User: The target is Immunity protein 8, from Bacillaceae: MIIPKLYDLFILEEEWGKYEKDFKVTVEAFIGSNGKEEHEEVFTFYVVSPTYLDVVTAKSSVEVGRGLIIMKDFNIGVVETQITRLLPHCSGDTWEKVSMLLNRYGYGEYEKHPFL
The starting binder is a 93-residue minibinder: QRRRVFEILSPPRVKEAPDRLRYSFKVKDGDRELTVRVWLYNDGTVRIYISDDGSYRGFRVEIYNVPVPDNPEDRLDLVEELIDEVLEALRRR

Computed backbone of the complex, before any changes:
Amino acid sequence: MIIPKLYDLFILEEEWGKYEKDFKVTVEAFIGSNGKEEHEEVFTFYVVSPTYLDVVTAKSSVEVGRGLIIMKDFNIGVVETQITRLLPHCSGDTWEKVSMLLNRYGYGEYEKHPFL
Amino acid sequence: QRRRVFEILSPPRVKEAPDRLRYSFKVKDGDRELTVRVWLYNDGTVRIYISDDGSYRGFRVEIYNVPVPDNPEDRLDLVEELIDEVLEALRRR
Repeated sequence: MIIPKLYDLFILEEEWGKYEKDFKVTVEAFIGSNGKEEHEEVFTFYVVSPTYLDVVTAKSSVEVGRGLIIMKDFNIGVVETQITRLLPHCSGDTWEKVSMLLNRYGYGEYEKHPFL
Repeated sequence: QRRRVFEILSPPRVKEAPDRLRYSFKVKDGDRELTVRVWLYNDGTVRIYISDDGSYRGFRVEIYNVPVPDNPEDRLDLVEELIDEVLEALRRR
């Protein structure tokens, strides 16, 4: 049983609108396992505000919400905590299984290599 | 050859994956401590992550068509050179 762990989290990009409540912050999470055979994969999450979503959907009418962490005010510590809370639910016997489960919430770098 | 802009605080950790070698360092750049990851892919792609341990803000660079040496000591020299170049570039911003 592989239980994923968050090793690092950093802000890659920040988009702030005219109002401080209008934001989209792209974060990358280094998620992996400690053991004899170590695994690590980068997962991308998009931290957005309700105001950002309101602005975007005013233009596009609809958005598909994969990889979103929605929060009213940006706080990286809260993002870290929320991702950490997801991890126990994404355990599996192989990293491929763990990665597949994590892809429900974010965008993993190995997704370009799907399972059969 | 030993011209470093930064100070390595710990021996690098090297981890093998099927498609890449992964180097991880703690470095000091002036008064800041940074976590640096350098991934050397088999196809000559190099990916470098630099993050400030205190601010959560980081930087990512991809470099293509890098001739990666077969010798482990030469690979480490390459990695350290690339880190130095990236950190110097970040200071000019």
Where do they meet?

Model: The binder's sheet covers the target's Phe10, Leu12 and Phe30, with binder arginines reaching the surrounding acids: Asp8, Glu14, Glu28 and Glu109. Binder Tyr56, in a loop, lies against target Leu9, Ile76 and Glu80. All structures and outcomes here are computed, not measured. Each design is compared with the template, the best design so far.

User: Is Arg20 to Phe with Tyr49 to Leu a predicted improvement or a regression?

Model: Neither; it is on par, and the template stays. In strand 2, Phe20 rests against target Glu109 and Tyr110, replacing arginine's salt bridge and hydrogen bond. In strand 4, Leu49 keeps target Phe30 and trades Phe10 for Leu12. New contacts in the shifted pose may compensate.

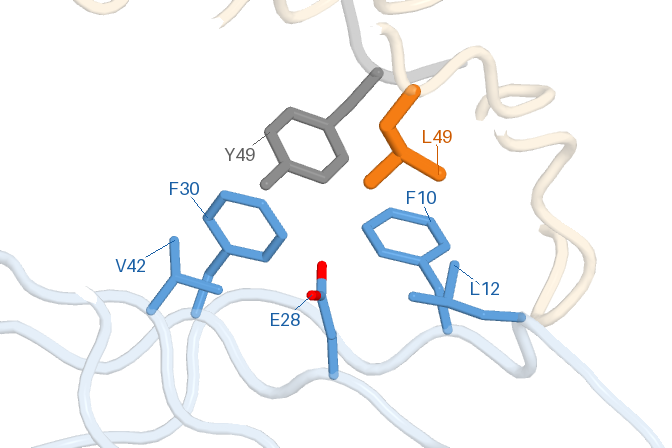
Tyr49 to Leu near target Phe10, Leu12 and Phe30, with the old side chain gray, the new orange and target residues blue. The close-ups each come from a single predicted structure, whose polar contacts are dashed; the text counts only contacts that most of the models share.

User: Could Lys15 to Leu with Arg37 to Ala cost the binder some grip?

Model: Yes, the predicted grip loosens greatly, and no reliable pose emerges. In strand 1, Lys15 only grazes target Glu38. In strand 3, Arg37 pairs with target Asp8 and leans on Phe30; alanine lacks the charge and reach, making it the likelier cause.

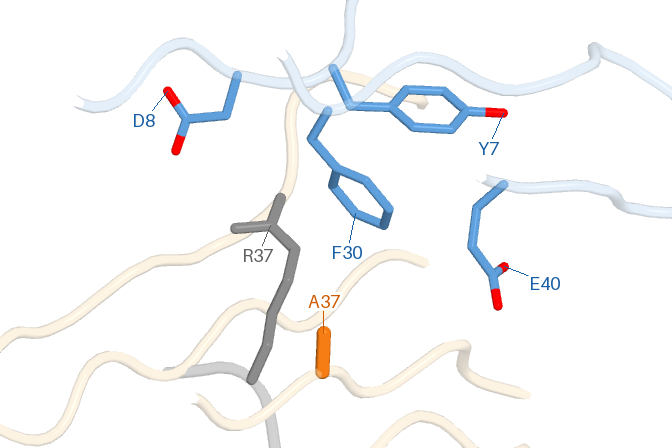
Arg37 to Ala near target Asp8 and Phe30.

User: Can I order Arg20 to Phe with Arg37 to Lys without losing binding?

Model: No, binding is predicted to drop. Phenylalanine cannot form Arg20's salt bridge to target Glu109, while lysine keeps the charge that faces Asp8. With the pose uncertain, neither can be singled out.

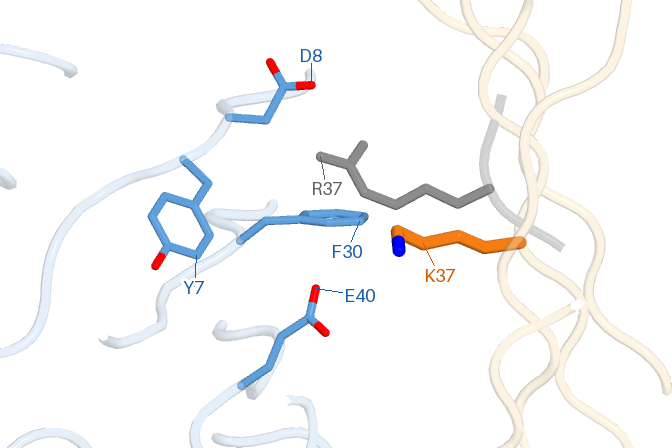
Arg37 to Lys beside target Asp8 and Phe30.

User: Is binding preserved with Asp19 to Ser and Arg37 to Met?

Model: No, predicted binding is much reduced, without a dependable pose. Loop residue Asp19 only brushes target Tyr110. Methionine is long but uncharged, so losing the salt bridge to target Asp8 may matter more.

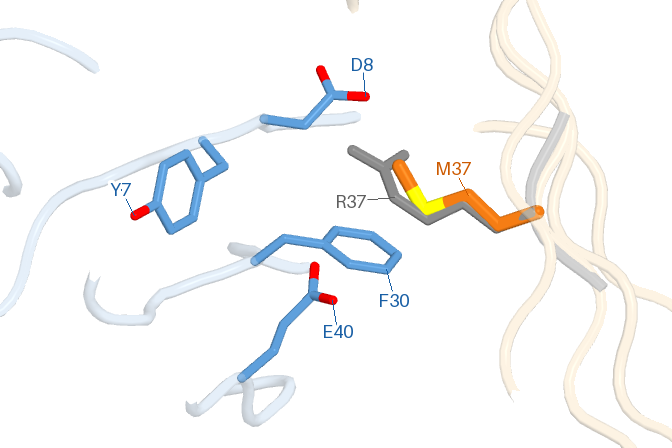
Arg37 to Met, laid onto the earlier pose, near target Asp8 and Phe30.

User: Evaluate the effect of Arg37 to Lys with Phe59 to Asn on affinity.

Model: Predicted affinity falls sharply, and the pose is unresolved. Phe59, in strand 5, hardly meets target Phe10, and position 37 stays positive, so the contacts offer no clear explanation.

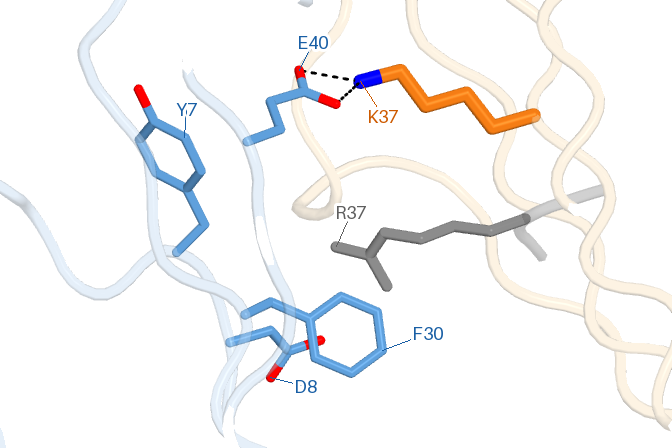
Arg37 to Lys with target Tyr7, Asp8, Phe30 and Glu40.

User: Should Ser51 to Lys with Arg75 to Lys bind worse than the template?

Model: No, it is predicted to bind better and becomes the template. In strand 4, Lys51 turns serine's hydrogen bond with target Asp8 into a salt bridge and still touches Phe10. That plausibly explains the gain, since helical position 75 has no lasting target contact, though the pose also shifts.

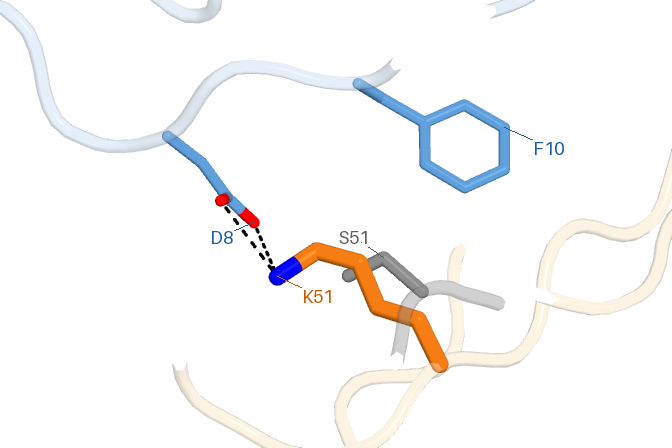
Ser51 to Lys beside target Asp8 and Phe10.

User: Is Pro18 to Lys with Arg20 to Gln a step forward or back?

Model: Neither; predicted binding is level, so the template stands. Loop position 18 stays peripheral. Gln20 gives up the salt bridge to target Glu109 but hydrogen-bonds to Tyr110. Binder Arg22 also reaches Tyr110 as the pose moves, perhaps offsetting the loss.

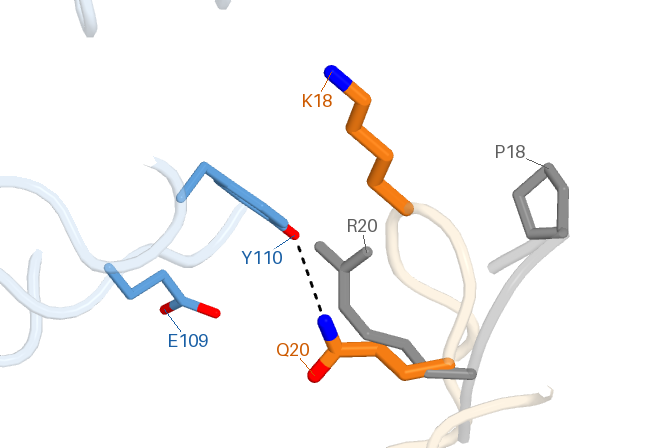
Arg20 to Gln and Pro18 to Lys near target Glu109 and Tyr110, with the old binder laid onto the new pose.

User: Could Arg37 to Lys alone weaken the grip?

Model: No, the predicted grip tightens, and this becomes the template. Lys37 retains target Asp8 and Phe30 and adds Phe10, while a shift lets binder Lys15 pair with target Glu38. The slimmer side chain may fit better here. Its earlier losses involved other mutations and a template without Lys51.

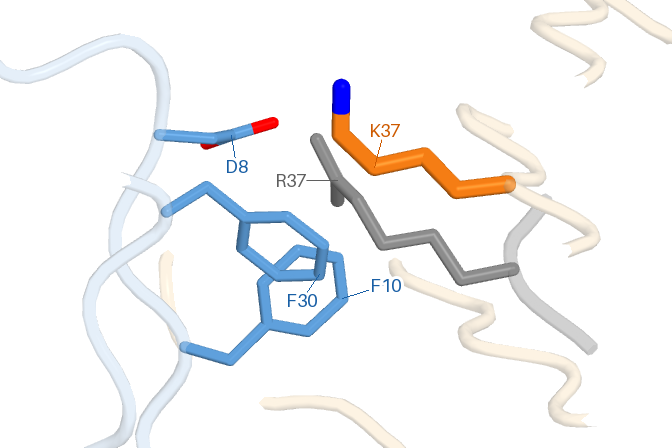
Arg37 to Lys among target Asp8, Phe10 and Phe30.

User: Is Asn42 to Ala with Tyr49 to Trp safe to order?

Model: No, predicted binding drops. Loop position 42 makes no lasting contact. Trp49 keeps tyrosine's hydrogen bond to target Glu28 but exchanges Phe30 for Leu12. Its bulk may drive the shift that separates binder Lys37 from target Asp8.

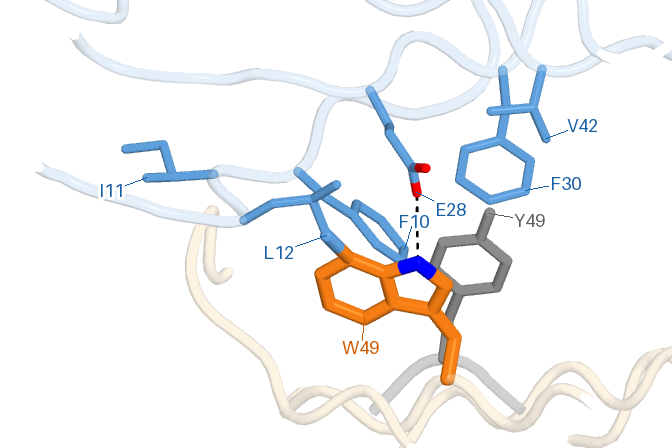
Tyr49 to Trp near target Phe10, Leu12, Glu28 and Phe30.

User: Does Tyr64 to His preserve binding?

Model: No, predicted binding is reduced. Neither residue at this strand 5 position steadily touches the target, yet binder Arg22 and Trp39 lose contact with target Glu40. The effect seems indirect, and the contacts don't reveal its cause.

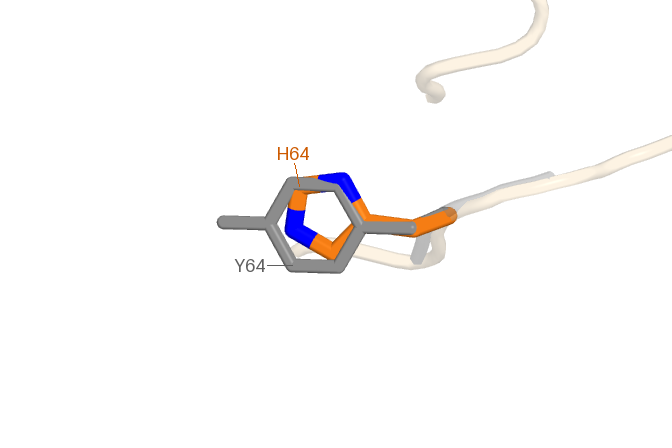
Tyr64 to His, with the old binder laid onto the new pose and no target residue close enough to draw.

User: How do Lys15 to Ala and Tyr56 to Glu affect affinity?

Model: Predicted affinity decreases greatly. Ala15 loses the salt bridge to target Glu38. Glu56 loses tyrosine's packing against target Leu9, Ile11, Ile76 and Glu80, plus its hydrogen bonds to Glu80 and the Ile11 backbone. An acid probably suits this greasy, acid-edged patch poorly, though both mutations may contribute.

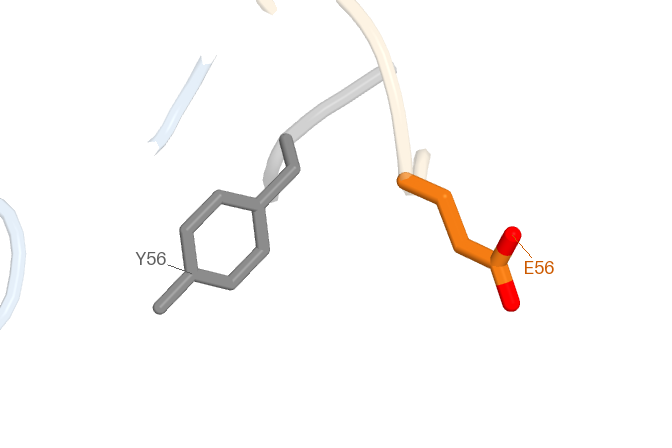
Tyr56 to Glu, with the old binder laid onto the new pose and no target residue within drawing range.

User: Should I expect weaker binding from Arg22 to Phe with Asp43 to Glu?

Model: No, predicted binding is stronger, making this the template. In strand 2, Phe22 gives up the salt bridge to target Glu40 but stays against it and reaches Phe30. Binder Arg13 and Lys15 now pair with Glu40. Loop position 43 has no stable contact, so the added aromatic packing is the likelier source.

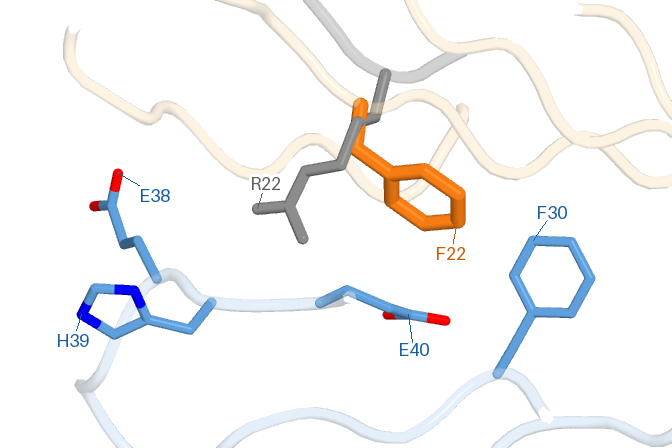
Arg22 to Phe near target Phe30 and Glu40.

User: Is Lys37 to Leu with Tyr49 to Phe an improvement or a regression?

Model: A large predicted regression. Leu37 still touches target Phe10 and Phe30 but loses Asp8. Phe49, lacking the hydroxyl, loses the hydrogen bond to target Glu28, along with contact with Leu12 and Phe30. Hydrophobic contact alone seems insufficient for this pair.

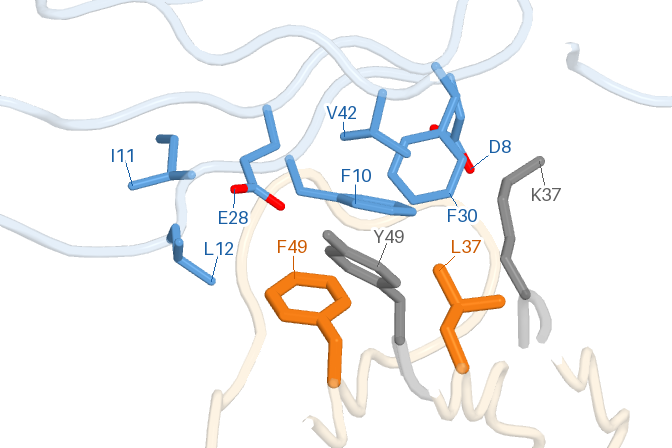
Tyr49 to Phe and Lys37 to Leu near target Asp8, Phe10, Glu28 and Phe30.

User: Could Lys15 to Arg with Tyr49 to Thr loosen the hold?

Model: Yes, the predicted hold loosens greatly. Arg15 touches target Glu40 but loses lysine's salt bridge there and its hydrogen bond to the His39 backbone. Thr49 keeps only target Phe10, probably being too short to span the patch to Glu28.

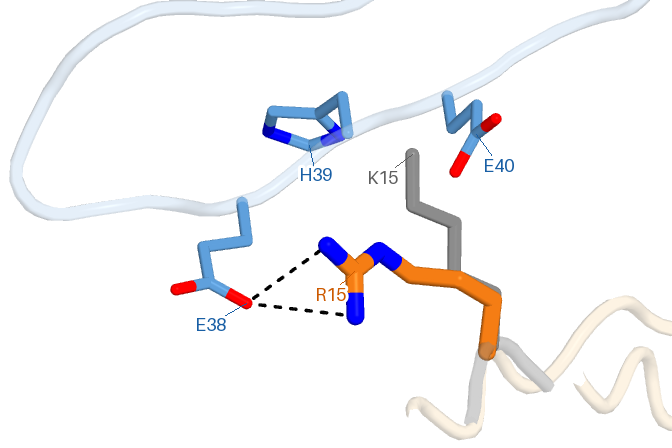
Lys15 to Arg near target Glu38, His39 and Glu40, with the old binder laid onto the new pose.

User: Can I order Tyr49 to His with Arg60 to Gln without worry?

Model: No, binding is expected to fall steeply. His49 retains only target Phe10. In strand 5, Gln60 touches target Phe10 and Leu12 but loses the salt bridge to Glu28. That acid loses both partners, a plausible cause.

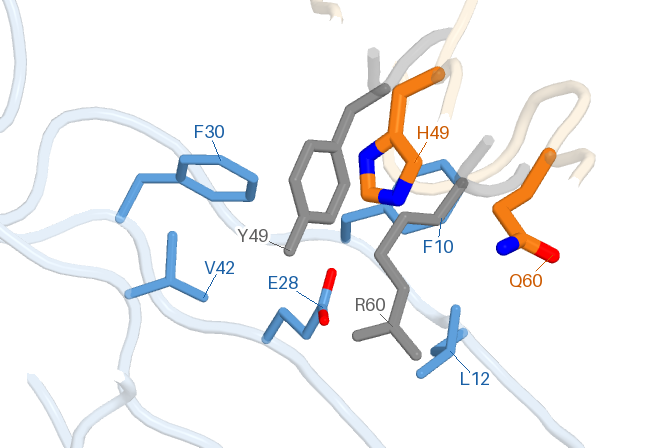
Tyr49 to His and Arg60 to Gln near target Phe10, Leu12 and Glu28.

User: Does binding survive Arg20 to Phe with Phe22 to Arg?

Model: It is predicted to be much reduced. Phe20 loses arginine's polar bonds to target Glu40, Glu109 and Tyr110. Arg22 forms salt bridges with target Glu37, Glu40 and Glu109 but leaves Phe30. Exposed charge pairs apparently don't make up for these losses.

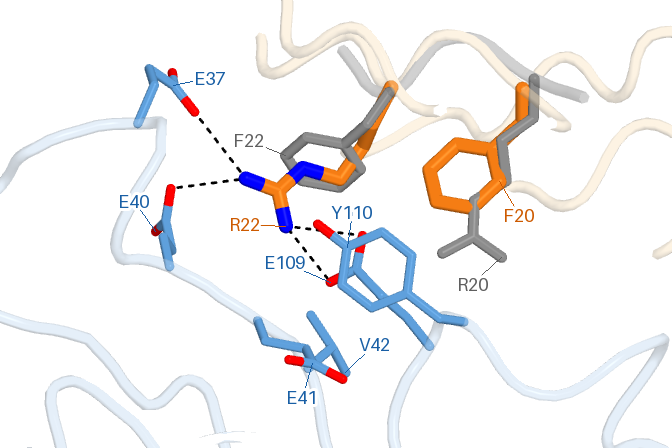
Phe22 to Arg and Arg20 to Phe near target Glu40, Glu109 and Tyr110, with the old binder laid onto the new pose.

User: Evaluate Arg13 to His with Arg60 to Lys.

Model: Predicted affinity increases, and this becomes the template. In strand 1, His13 gives up target Tyr7 and Glu40, only skimming Glu38. Lys60 keeps the salt bridge to target Glu28 and adds Leu12, while binder Lys51 gains a hydrogen bond to the target's Leu9 backbone. These gains may outweigh the losses, but neither mutation is isolated.

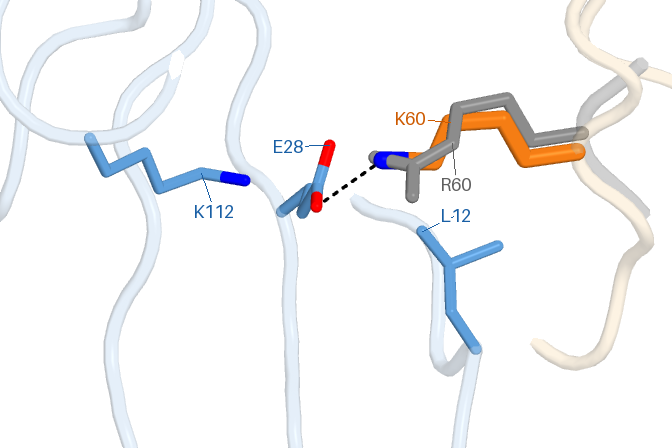
Arg60 to Lys beside target Leu12 and Glu28.

User: Should Arg20 to His with Arg47 to Thr bind worse?

Model: Yes, far worse in the prediction. His20 only grazes target Glu109 and Tyr110, losing arginine's bonds. Position 47, in strand 4, has no persistent contact either way. Binder Lys37 also swaps target Asp8 for Glu40, so the damage may spread beyond the mutated positions.

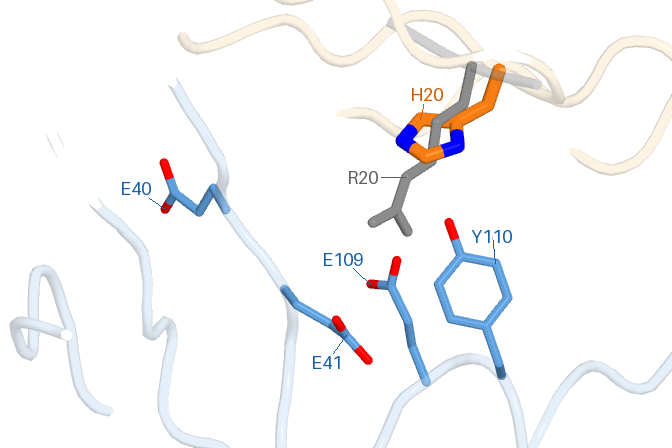
Arg20 to His near target Glu40, Glu109 and Tyr110.

User: Which design is best overall?

Model: The one carrying His13, Phe22, Lys37, Glu43, Lys51, Lys60 and Lys75. It has a confidently modelled interface and is predicted to bind far better than the start: QRRRVFEILSPPHVKEAPDRLFYSFKVKDGDRELTVKVWLYNEGTVRIYIKDDGSYRGFKVEIYNVPVPDNPEDKLDLVEELIDEVLEALRRR

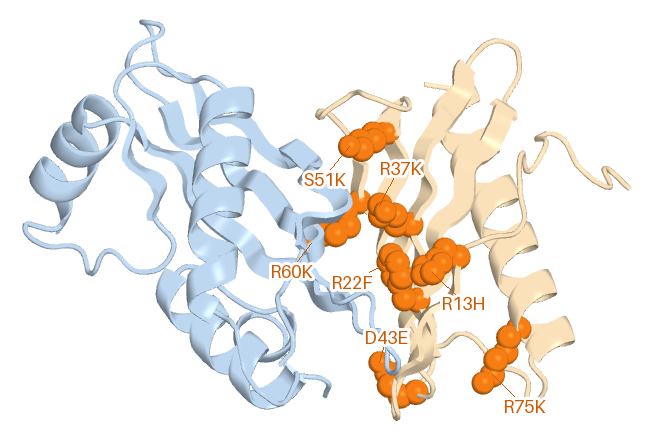
The final complex, target pale blue and binder pale orange, with side chains that differ from the start as orange spheres.

User: What does this target want from a binder?

Model: The predictions favor aromatic cover for its hydrophobic patch and long, positive side chains for the surrounding acids. Binder Phe22, Trp39 and Tyr49 cover target Phe30, with Tyr49 also bonding to Glu28. Tyr56 anchors the loop against target Ile11, Ile76 and Glu80. Lysines at binder positions 37 and 51 pair with target Asp8, and Lys60 with Glu28, each also touching Phe10 or Leu12. Binder Lys15, Arg20 and Arg57 meet target Glu40, Glu109 and Glu14, respectively.

The predictions argue against uncharged residues at 37, an acid at 56 and histidine at 64. Replacing Arg20 or Tyr49 is tolerated in some early designs, but later ones fare poorly. Most of this evidence comes from paired mutations, so single-position preferences remain inferences.